Side-chain replacements in a nanobody directed at an Aurantimonas peptidoglycan-binding protein

The target is a peptidoglycan-binding domain-containing protein from Aurantimonas, and the sequence used may represent one domain of it.

Target sequence: MSPTLKERDESMDVYALQIVLGALGYCTSMDGTYGRMTTNAVSHFQEKHKLPMTGEADSRTARRIKLEIQERGRRLRSAALAAGQVA

Starting nanobody (VHH) sequence: QVQLQESGGGLVQAGESLRLSCAASGGSLEDYVLGWFRQAPGKEREFVASIDWVGIPQYAMDFVKGRFTISRDNSKNTLYLQMNSLKPEDTAVYYCAAFDVRLLPFGGGAPFYWGQGTQVTVSS

The predicted pose of the binder on its target:
């Protein structure tokens, strides 16, 4: 079972989560500490994607976050290629 | 096994600029989120900036006053941090980091690859 990240955790994994949530447009602290802002950002992500609103980055939530950031990357790469080809 | 090496640190006076570089070897950085962290004496390591694999940057809220710019050059497999208008409180060891977002926090425990750090000292 994958480790869940949750309030009071401090780690580089928390930094990584915060960075990715910020890239997806959620307001969160960037300090490697799973505080209230990070809990709120995860809860908002869970609500948007119809996941249980625990505020904890469990394996299901983390997997959805990975899918969303990968899709964002695909969209941005496709847009950049189209613009480069036009220019 | 990506290996990271920082360079460009040194002693500068307040108000001056410095450009840090982080060169990678042993693998392509294409699929990694890259970042700069710093650690001042007696303090915990803190986030400065990150840039994802498509070039979109993020900055620590306290540093987003237009002084620091992160960038990457995939053709040189290198990450940069341009630091302008430096202040004594920017004095720290600056670390380059890479992590694979696909291994985000569930059991995969993706190792962050760290450089050894480069000292930046800003005198008044």
């Amino acid at each position: 079972m994958s480790p869940t990240l949750k309030e009071r955790d401090e780690s580089m994994d928390v930094y990584a989560l915060q960075i990715v949530l910020g890239a997806l447009g959620y307001c969160t602290s960037m300090d490697g500490t799973y505080g209230r802002m990070t809990t709120n950002a995860v809860s908002h992500f869970q609500e948007k994607h119809k996941l249980p609103m625990t505020g904890e980055a469990d394996s299901r939530t983390a997997r959805r976050i990975k899918l969303e950031i990968q899709e964002r990357g695909r969209r941005l790469r496709s847009a950049a290629l189209a613009a480069g080809q036009v220019a | 096994q990506v290996q990271l090496q920082e360079s460009g640190g040194g002693l500068v006076q307040a108000g001056e600029s410095l450009r840090l570089s982080c060169a990678a070897s042993g693998g392509s950085l294409e699929d990694y989120v890259l970042g700069w962290f710093r650690q001042a004496p007696g303090k915990e390591r803190e986030f400065v900036a990150s840039i994802d694999w498509v070039g979109i940057p993020q900055y620590a809220m306290d540093f987003v006053k237009g002084r620091f710019t992160i960038s990457r050059d995939n053709s040189k497999n290198t990450l940069y941090l341009q630091m302008n208008s430096l202040k004594p409180e920017d004095t720290a060891v600056y670390y380059c980091a890479a992590f694979d977002v696909r291994l985000l926090p569930f059991g995969g425990g993706a190792p962050f690859y760290w450089g050894q750090g480069t000292q930046v000292t800003v005198s008044s």

The site is largely helical. One target segment presents Met12, Asp13, Tyr15, Ala16 and Ile19, and another presents Ala62, Lys66, Ile69 and Arg77. The starting binder meets this surface with its framework and two complementarity-determining loops, CDR2 and CDR3. Numbering is sequential along each chain and follows no antibody scheme. All structures and binding outcomes described here come from prediction, and none has been measured. Every replacement is made in the binder, and each variant is compared with the running best from which it derives.

1. Changing phenylalanine 99 to isoleucine and arginine 102 to serine gives a predicted gain over the starting design. In CDR3, Ile99 keeps the packing against target Ile19 but gives up Ala16. Ser102 retains a backbone hydrogen bond with target Lys66, which evidently needs no long, charged side chain. Framework Phe37 also reaches target Ile19, suggesting a closer hydrophobic fit. Neither replacement can be credited alone, and both are carried forward.

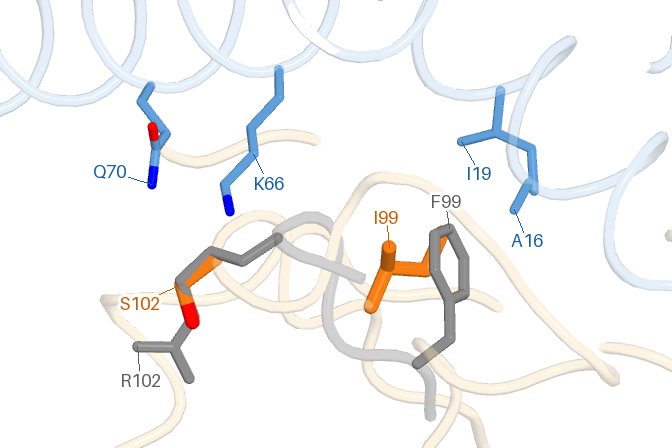
Phenylalanine 99 to isoleucine and arginine 102 to serine, with old side chains in gray, new ones in orange, and target Ala16, Ile19, Lys66 and Gln70 in blue. Each close-up shows one of several predicted models, with close polar atoms joined by dashes; some don't hold up in repeat predictions, and the text doesn't count them.

2. With phenylalanine 106 to proline and glycine 107 to tyrosine, the modelled interaction is essentially unchanged. Both original CDR3 residues only graze the target. Pro106 settles against target Asp58 and Ser59, while Tyr107 merely brushes Met1. Backbone hydrogen bonding to target Asp13 passes from binder Gly108 and Gly109 to Ala110, so gains and losses may cancel. The running best stands.

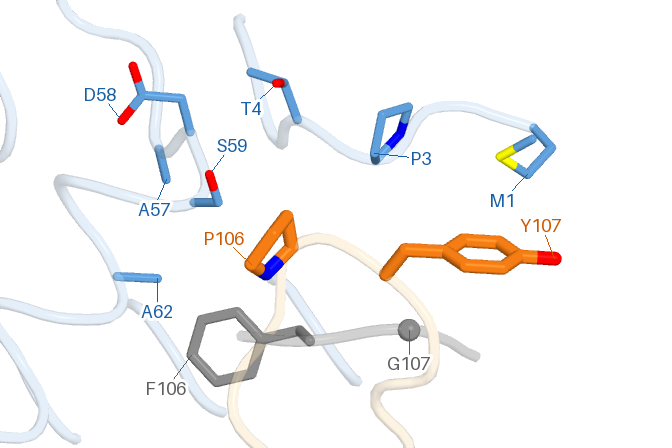
Phenylalanine 106 to proline and glycine 107 to tyrosine near target Met1, Pro3, Asp58 and Ser59, with the old binder overlaid on the new pose.

3. Serine 102 to glycine, combined with glycine 108 to arginine, is computed to be neutral. Position 102 keeps its backbone bond to target Lys66 even without a side chain. Arg108 finds no stable partner, and the bonds from binder positions 108 and 109 to target Asp13 disappear, perhaps offset by new packing from binder Phe106 and Pro111. The variant is set aside.

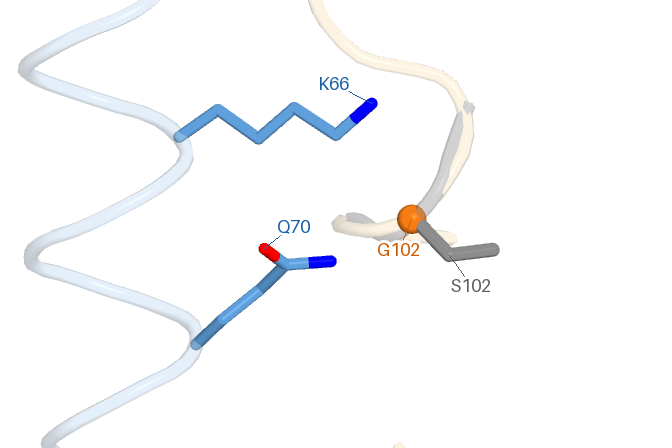
Serine 102 to glycine beside target Lys66 and Gln70.

4. The variant carrying proline 105 to alanine and phenylalanine 112 to tyrosine is predicted to bind about as tightly as the running best. Ala105 gives up the proline's contacts with target Ser2 and Ala62. At the end of CDR3, Tyr112 preserves the ring's packing against target Met12 and Ala16 and adds hydrogen bonds to their backbone. The exchange brings no net benefit and is not retained.

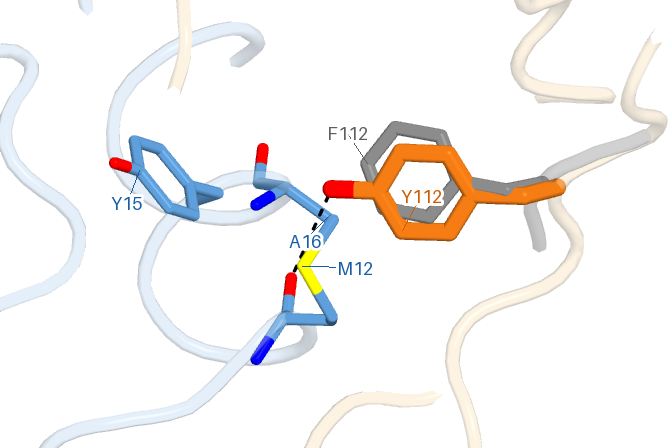
Phenylalanine 112 to tyrosine with target Met12, Tyr15 and Ala16.

5. Valine 101 to tyrosine and phenylalanine 106 to tryptophan together leave predicted binding much as it was. Tyr101 rests on target Ile69, as the valine does. The large Trp106 turns a glancing contact into packing against target Leu5, Asp13, Ala16, Leu17 and Ala62, plus a backbone bond to Ser2. However, binder Gly108 and Gly109 release target Asp13, which may explain why the extra packing earns nothing. Neither replacement is kept.

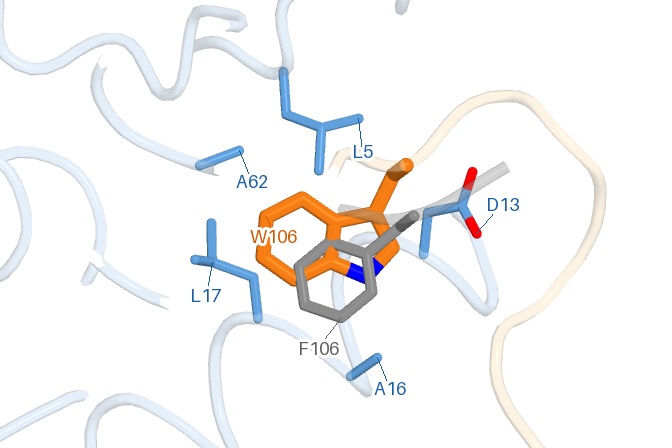
Phenylalanine 106 to tryptophan among target Leu5, Asp13, Ala16, Leu17 and Ala62.

6. Changing aspartate 31 to serine and glutamine 58 to tyrosine produces a large predicted loss. In CDR1, Asp31 forms a salt bridge with target Arg77, whereas the neutral serine makes no lasting contact. In CDR2, Tyr58 still lies against target Gly22 and Met30, but its hydrogen bond moves from the backbone of target Ile19 to that of Gly22. Two CDR3 bonds to target Asp13 also vanish. The missing charge pair is a plausible cause, although it is not tested alone, and the variant is dropped.

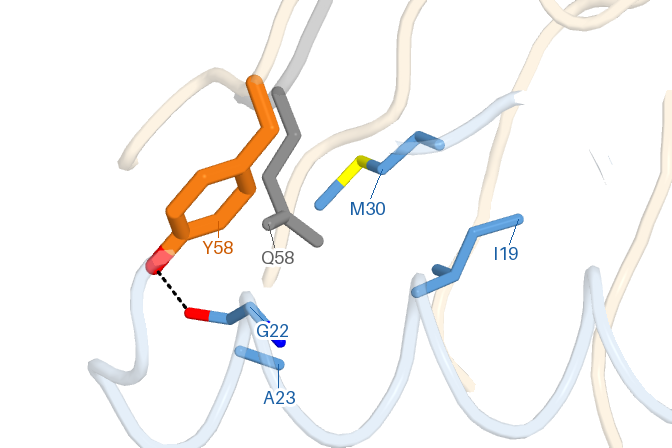
Glutamine 58 to tyrosine near target Ile19, Gly22, Ala23 and Met30.

7. Phenylalanine 106 to methionine with proline 111 to leucine makes no appreciable difference to the modelled interaction. Both positions are peripheral before and after, with Met106 skimming target Ser2 and Leu111 skimming target Ala16. Exchanging one nonpolar residue for another seems to matter little where contact is so light, and the running best remains.

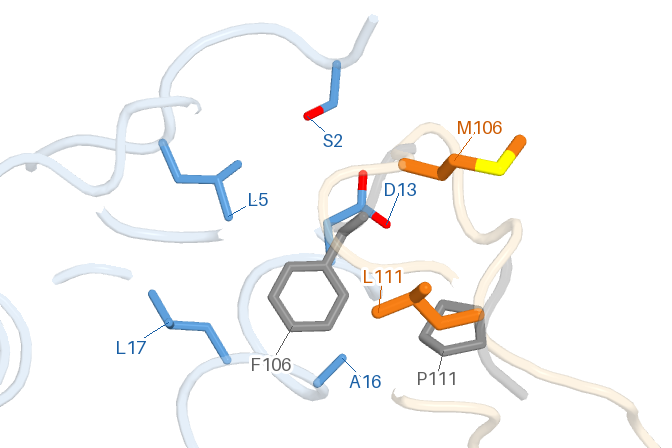
Phenylalanine 106 to methionine and proline 111 to leucine with target Ser2, Leu5, Asp13, Ala16 and Leu17.

8. The pairing of serine 50 to asparagine and glycine 109 to tyrosine is computed to be unfavorable. Position 50 in CDR2 stays in marginal contact with target Ile19. Tyr109 loses the glycine's backbone bond to target Asp13, possibly because a bulky residue restricts the shape of the loop. Binder Phe37 also loses its packing with target Ile19, as does binder Trp53 with target Ile69. Both replacements are discarded.

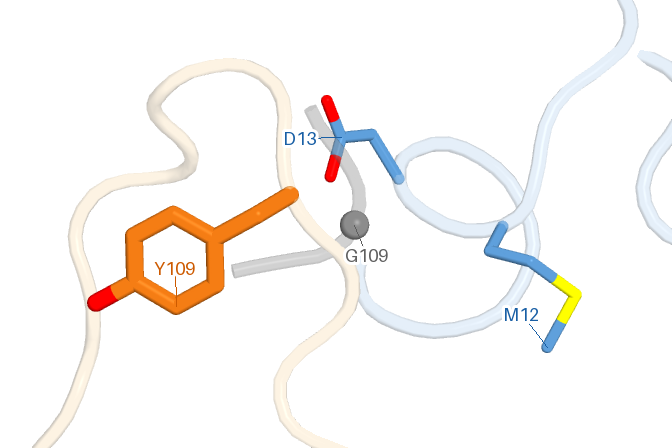
Glycine 109 to tyrosine beside target Met12 and Asp13.

9. After the replacements leucine 104 to arginine and phenylalanine 106 to tyrosine, the modelled interaction gets weaker. Leu104 in CDR3 nestles against target Val20 and Lys66, whereas Arg104 keeps only the backbone bond to Lys66. A positive side chain probably suits this patch poorly, since it consists of a valine and a like-charged lysine. Tyr106 remains peripheral, and binder Ser102 and Pro105 lose contacts. The running best is unchanged.

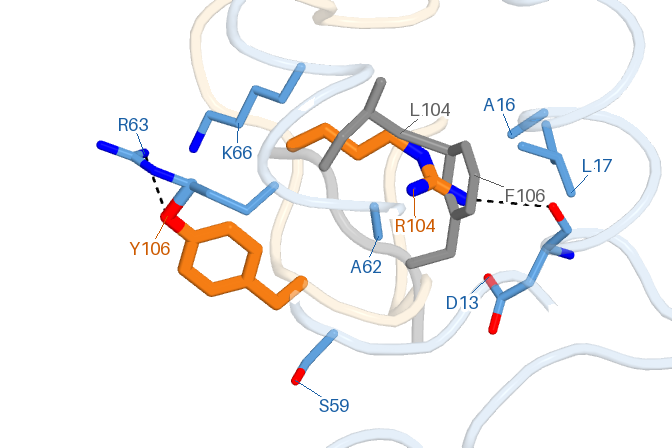
Leucine 104 to arginine and phenylalanine 106 to tyrosine near target Leu17, Ala62, Arg63 and Lys66, with the old binder overlaid on the new pose.

10. A variant with leucine 104 to alanine and phenylalanine 106 to aspartate is expected to be a weaker binder. Ala104 loses both the leucine's packing and its bond to target Lys66, Asp106 hardly reaches the target, and the binder shifts its pose. This variant is also dropped. Together with the preceding one, it suggests that Leu104 anchors the loop, although position 106 changes in both.

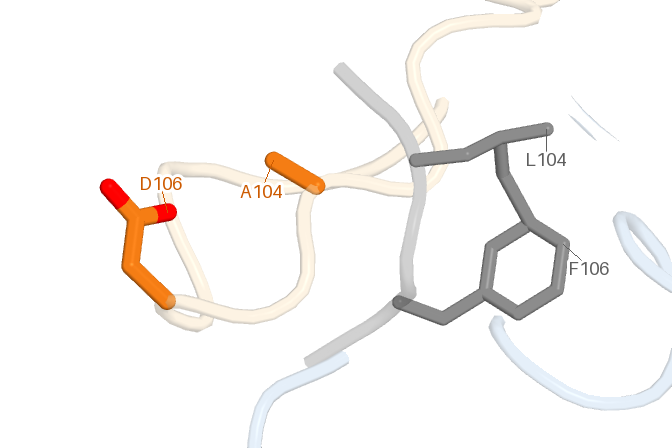
Leucine 104 to alanine and phenylalanine 106 to aspartate, with the old binder overlaid on the new pose and no target residue near enough to draw.

11. Valine 101 to threonine, made alone, is computed to be favorable. Threonine has nearly the shape of valine and keeps the packing against target Ile69. Elsewhere, binder Phe106 gains contact with target Leu5, and binder Phe112 with target Ile19, while backbone bonding to target Asp13 moves from Gly108 and Gly109 to Gly107 of the loop. The local contacts do not explain the benefit, which may reflect a resettling of CDR3. This variant becomes the running best.

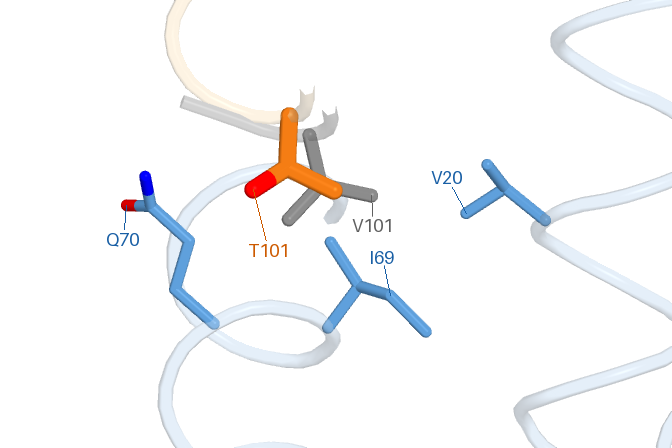
Valine 101 to threonine with target Val20, Ile69 and Gln70.

12. With tryptophan 53 to threonine and phenylalanine 112 to isoleucine, the nanobody is predicted to bind far more weakly. Trp53 in CDR2 covers target Ile69 and Gly73, while the small threonine holds no steady contact. Ile112 retains target Met12 and Ala16 but loses Tyr15 and Ile19. Removing two broad aromatic surfaces probably costs more than a new salt bridge between binder Asp52 and target Arg72 returns. The two effects cannot be separated, and neither replacement is adopted.

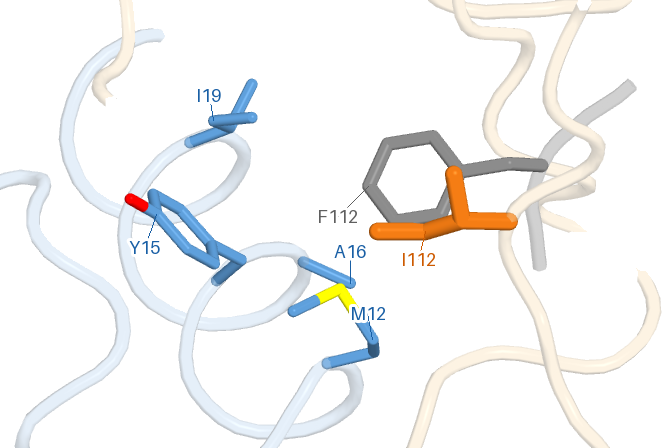
Phenylalanine 112 to isoleucine among target Met12, Tyr15, Ala16 and Ile19.

13. The single replacement of phenylalanine 106 to histidine brings a predicted loss. In the present running best, Phe106 is well engaged, lying against target Leu5, Asp13, Ala16 and Leu17 with a backbone bond to Ser2. His106 makes only faint contacts, and binder Gly107 lets go of target Asp13. The smaller, more polar ring appears less suited to this mostly hydrophobic patch, so phenylalanine stays.

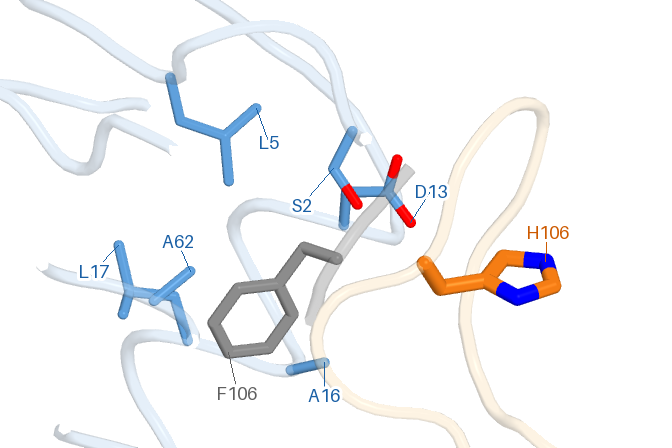
Phenylalanine 106 to histidine near target Ser2, Leu5, Asp13, Ala16 and Leu17.

14. Serine 50 to tyrosine with serine 102 to threonine makes the modelled interaction weaker. Thr102 keeps the backbone bond to target Lys66. Where Ser50 scarcely meets the target, Tyr50 contacts its Ile19, Gly22, Ala23 and Met30 and forms hydrogen bonds to its backbone. Binder Gln58, however, loses its bond to target Ile19 and its packing against Gly22. The tyrosine may therefore compete for a surface already well served, and the variant is not kept.

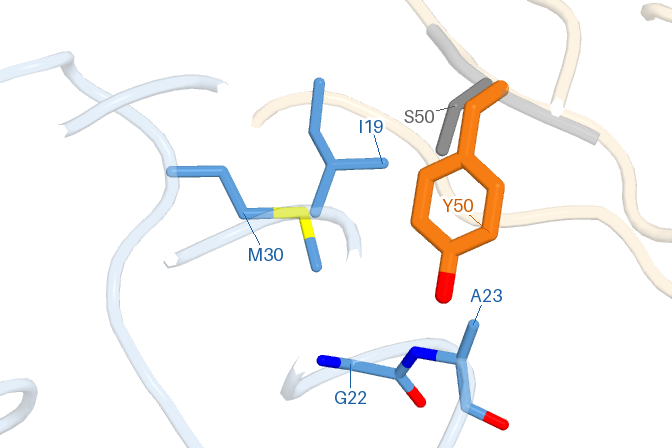
Serine 50 to tyrosine with target Ile19, Gly22, Ala23 and Met30.

15. The variant bearing glycine 107 to glutamate and proline 111 to aspartate is predicted to bind more tightly. Glu107 preserves the backbone bond to target Asp13 and adds packing against Pro3. Asp111 still rests on target Ala16, but brings a like charge near Asp13, which would ordinarily repel. The benefit may arise further along CDR3, where Thr101 and Ser102 gain backbone bonds to target Gln70, and Leu103 takes over from Leu104 in bonding to target Lys66. Both replacements are carried forward.

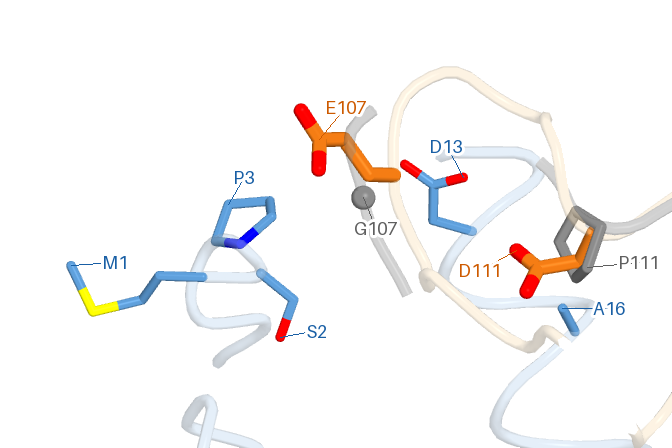
Glycine 107 to glutamate and proline 111 to aspartate near target Pro3, Asp13 and Ala16.

16. On changing valine 33 to isoleucine and glycine 108 to arginine, the modelled interaction gets stronger. Val33 in CDR1 only brushes target Ile19, whereas the longer isoleucine packs against target Ile69. Arg108 keeps the backbone bond that Gly108 makes to target Asp13 in the running best, and its charge may temper the now acidic loop. Arg108 brings no net gain in variant 3, so the benefit could lie with Ile33 or with this altered context. Both are retained.

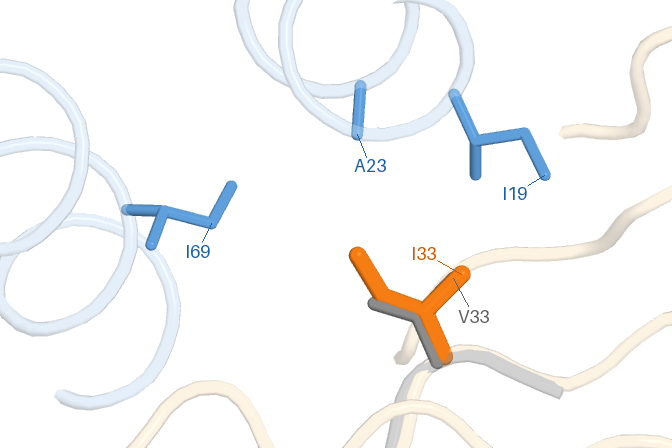
Valine 33 to isoleucine with target Ile19, Ala23 and Ile69.

Variant 16 is the overall best and is expected to be a much stronger binder than the starting design, with a confidently predicted interface. It carries Ile33, Ile99, Thr101, Ser102, Glu107, Arg108 and Asp111.

Final sequence: QVQLQESGGGLVQAGESLRLSCAASGGSLEDYILGWFRQAPGKEREFVASIDWVGIPQYAMDFVKGRFTISRDNSKNTLYLQMNSLKPEDTAVYYCAAIDTSLLPFERGADFYWGQGTQVTVSS

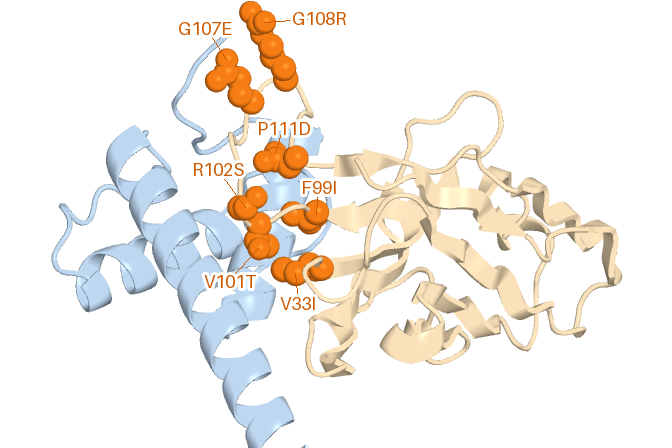
The whole final complex, with the target in pale blue, the binder in pale orange, and side chains that differ from the start as orange spheres.

The predictions favor a binder that covers both helical segments with hydrophobic side chains. Aromatic Phe37, Phe47, Phe112 and Trp114, with aliphatic Ile99, cover the target face formed by Met12, Tyr15, Ala16 and Ile19. Bulky Trp53 and the branched Ile33 and Thr101 gather around target Ile69, Leu104 lies against target Val20 and Lys66, and binder position 106 fares best with a nonpolar residue.

The favored polar contacts are an acid at binder position 31 facing target Arg77, binder Gln58 bonded to the backbone of target Ile19, and CDR3 backbone bonds to target Asp13, Lys66 and Gln70. A small side chain suffices at binder position 102, and charges are accommodated at 107, 108 and 111. The predictions disfavor histidine at 106 and, on the less certain evidence of paired replacements, shrinking the aromatics at 53 and 112, shortening or charging Leu104, neutralizing Asp31, and adding bulk at 50, 58 or 109.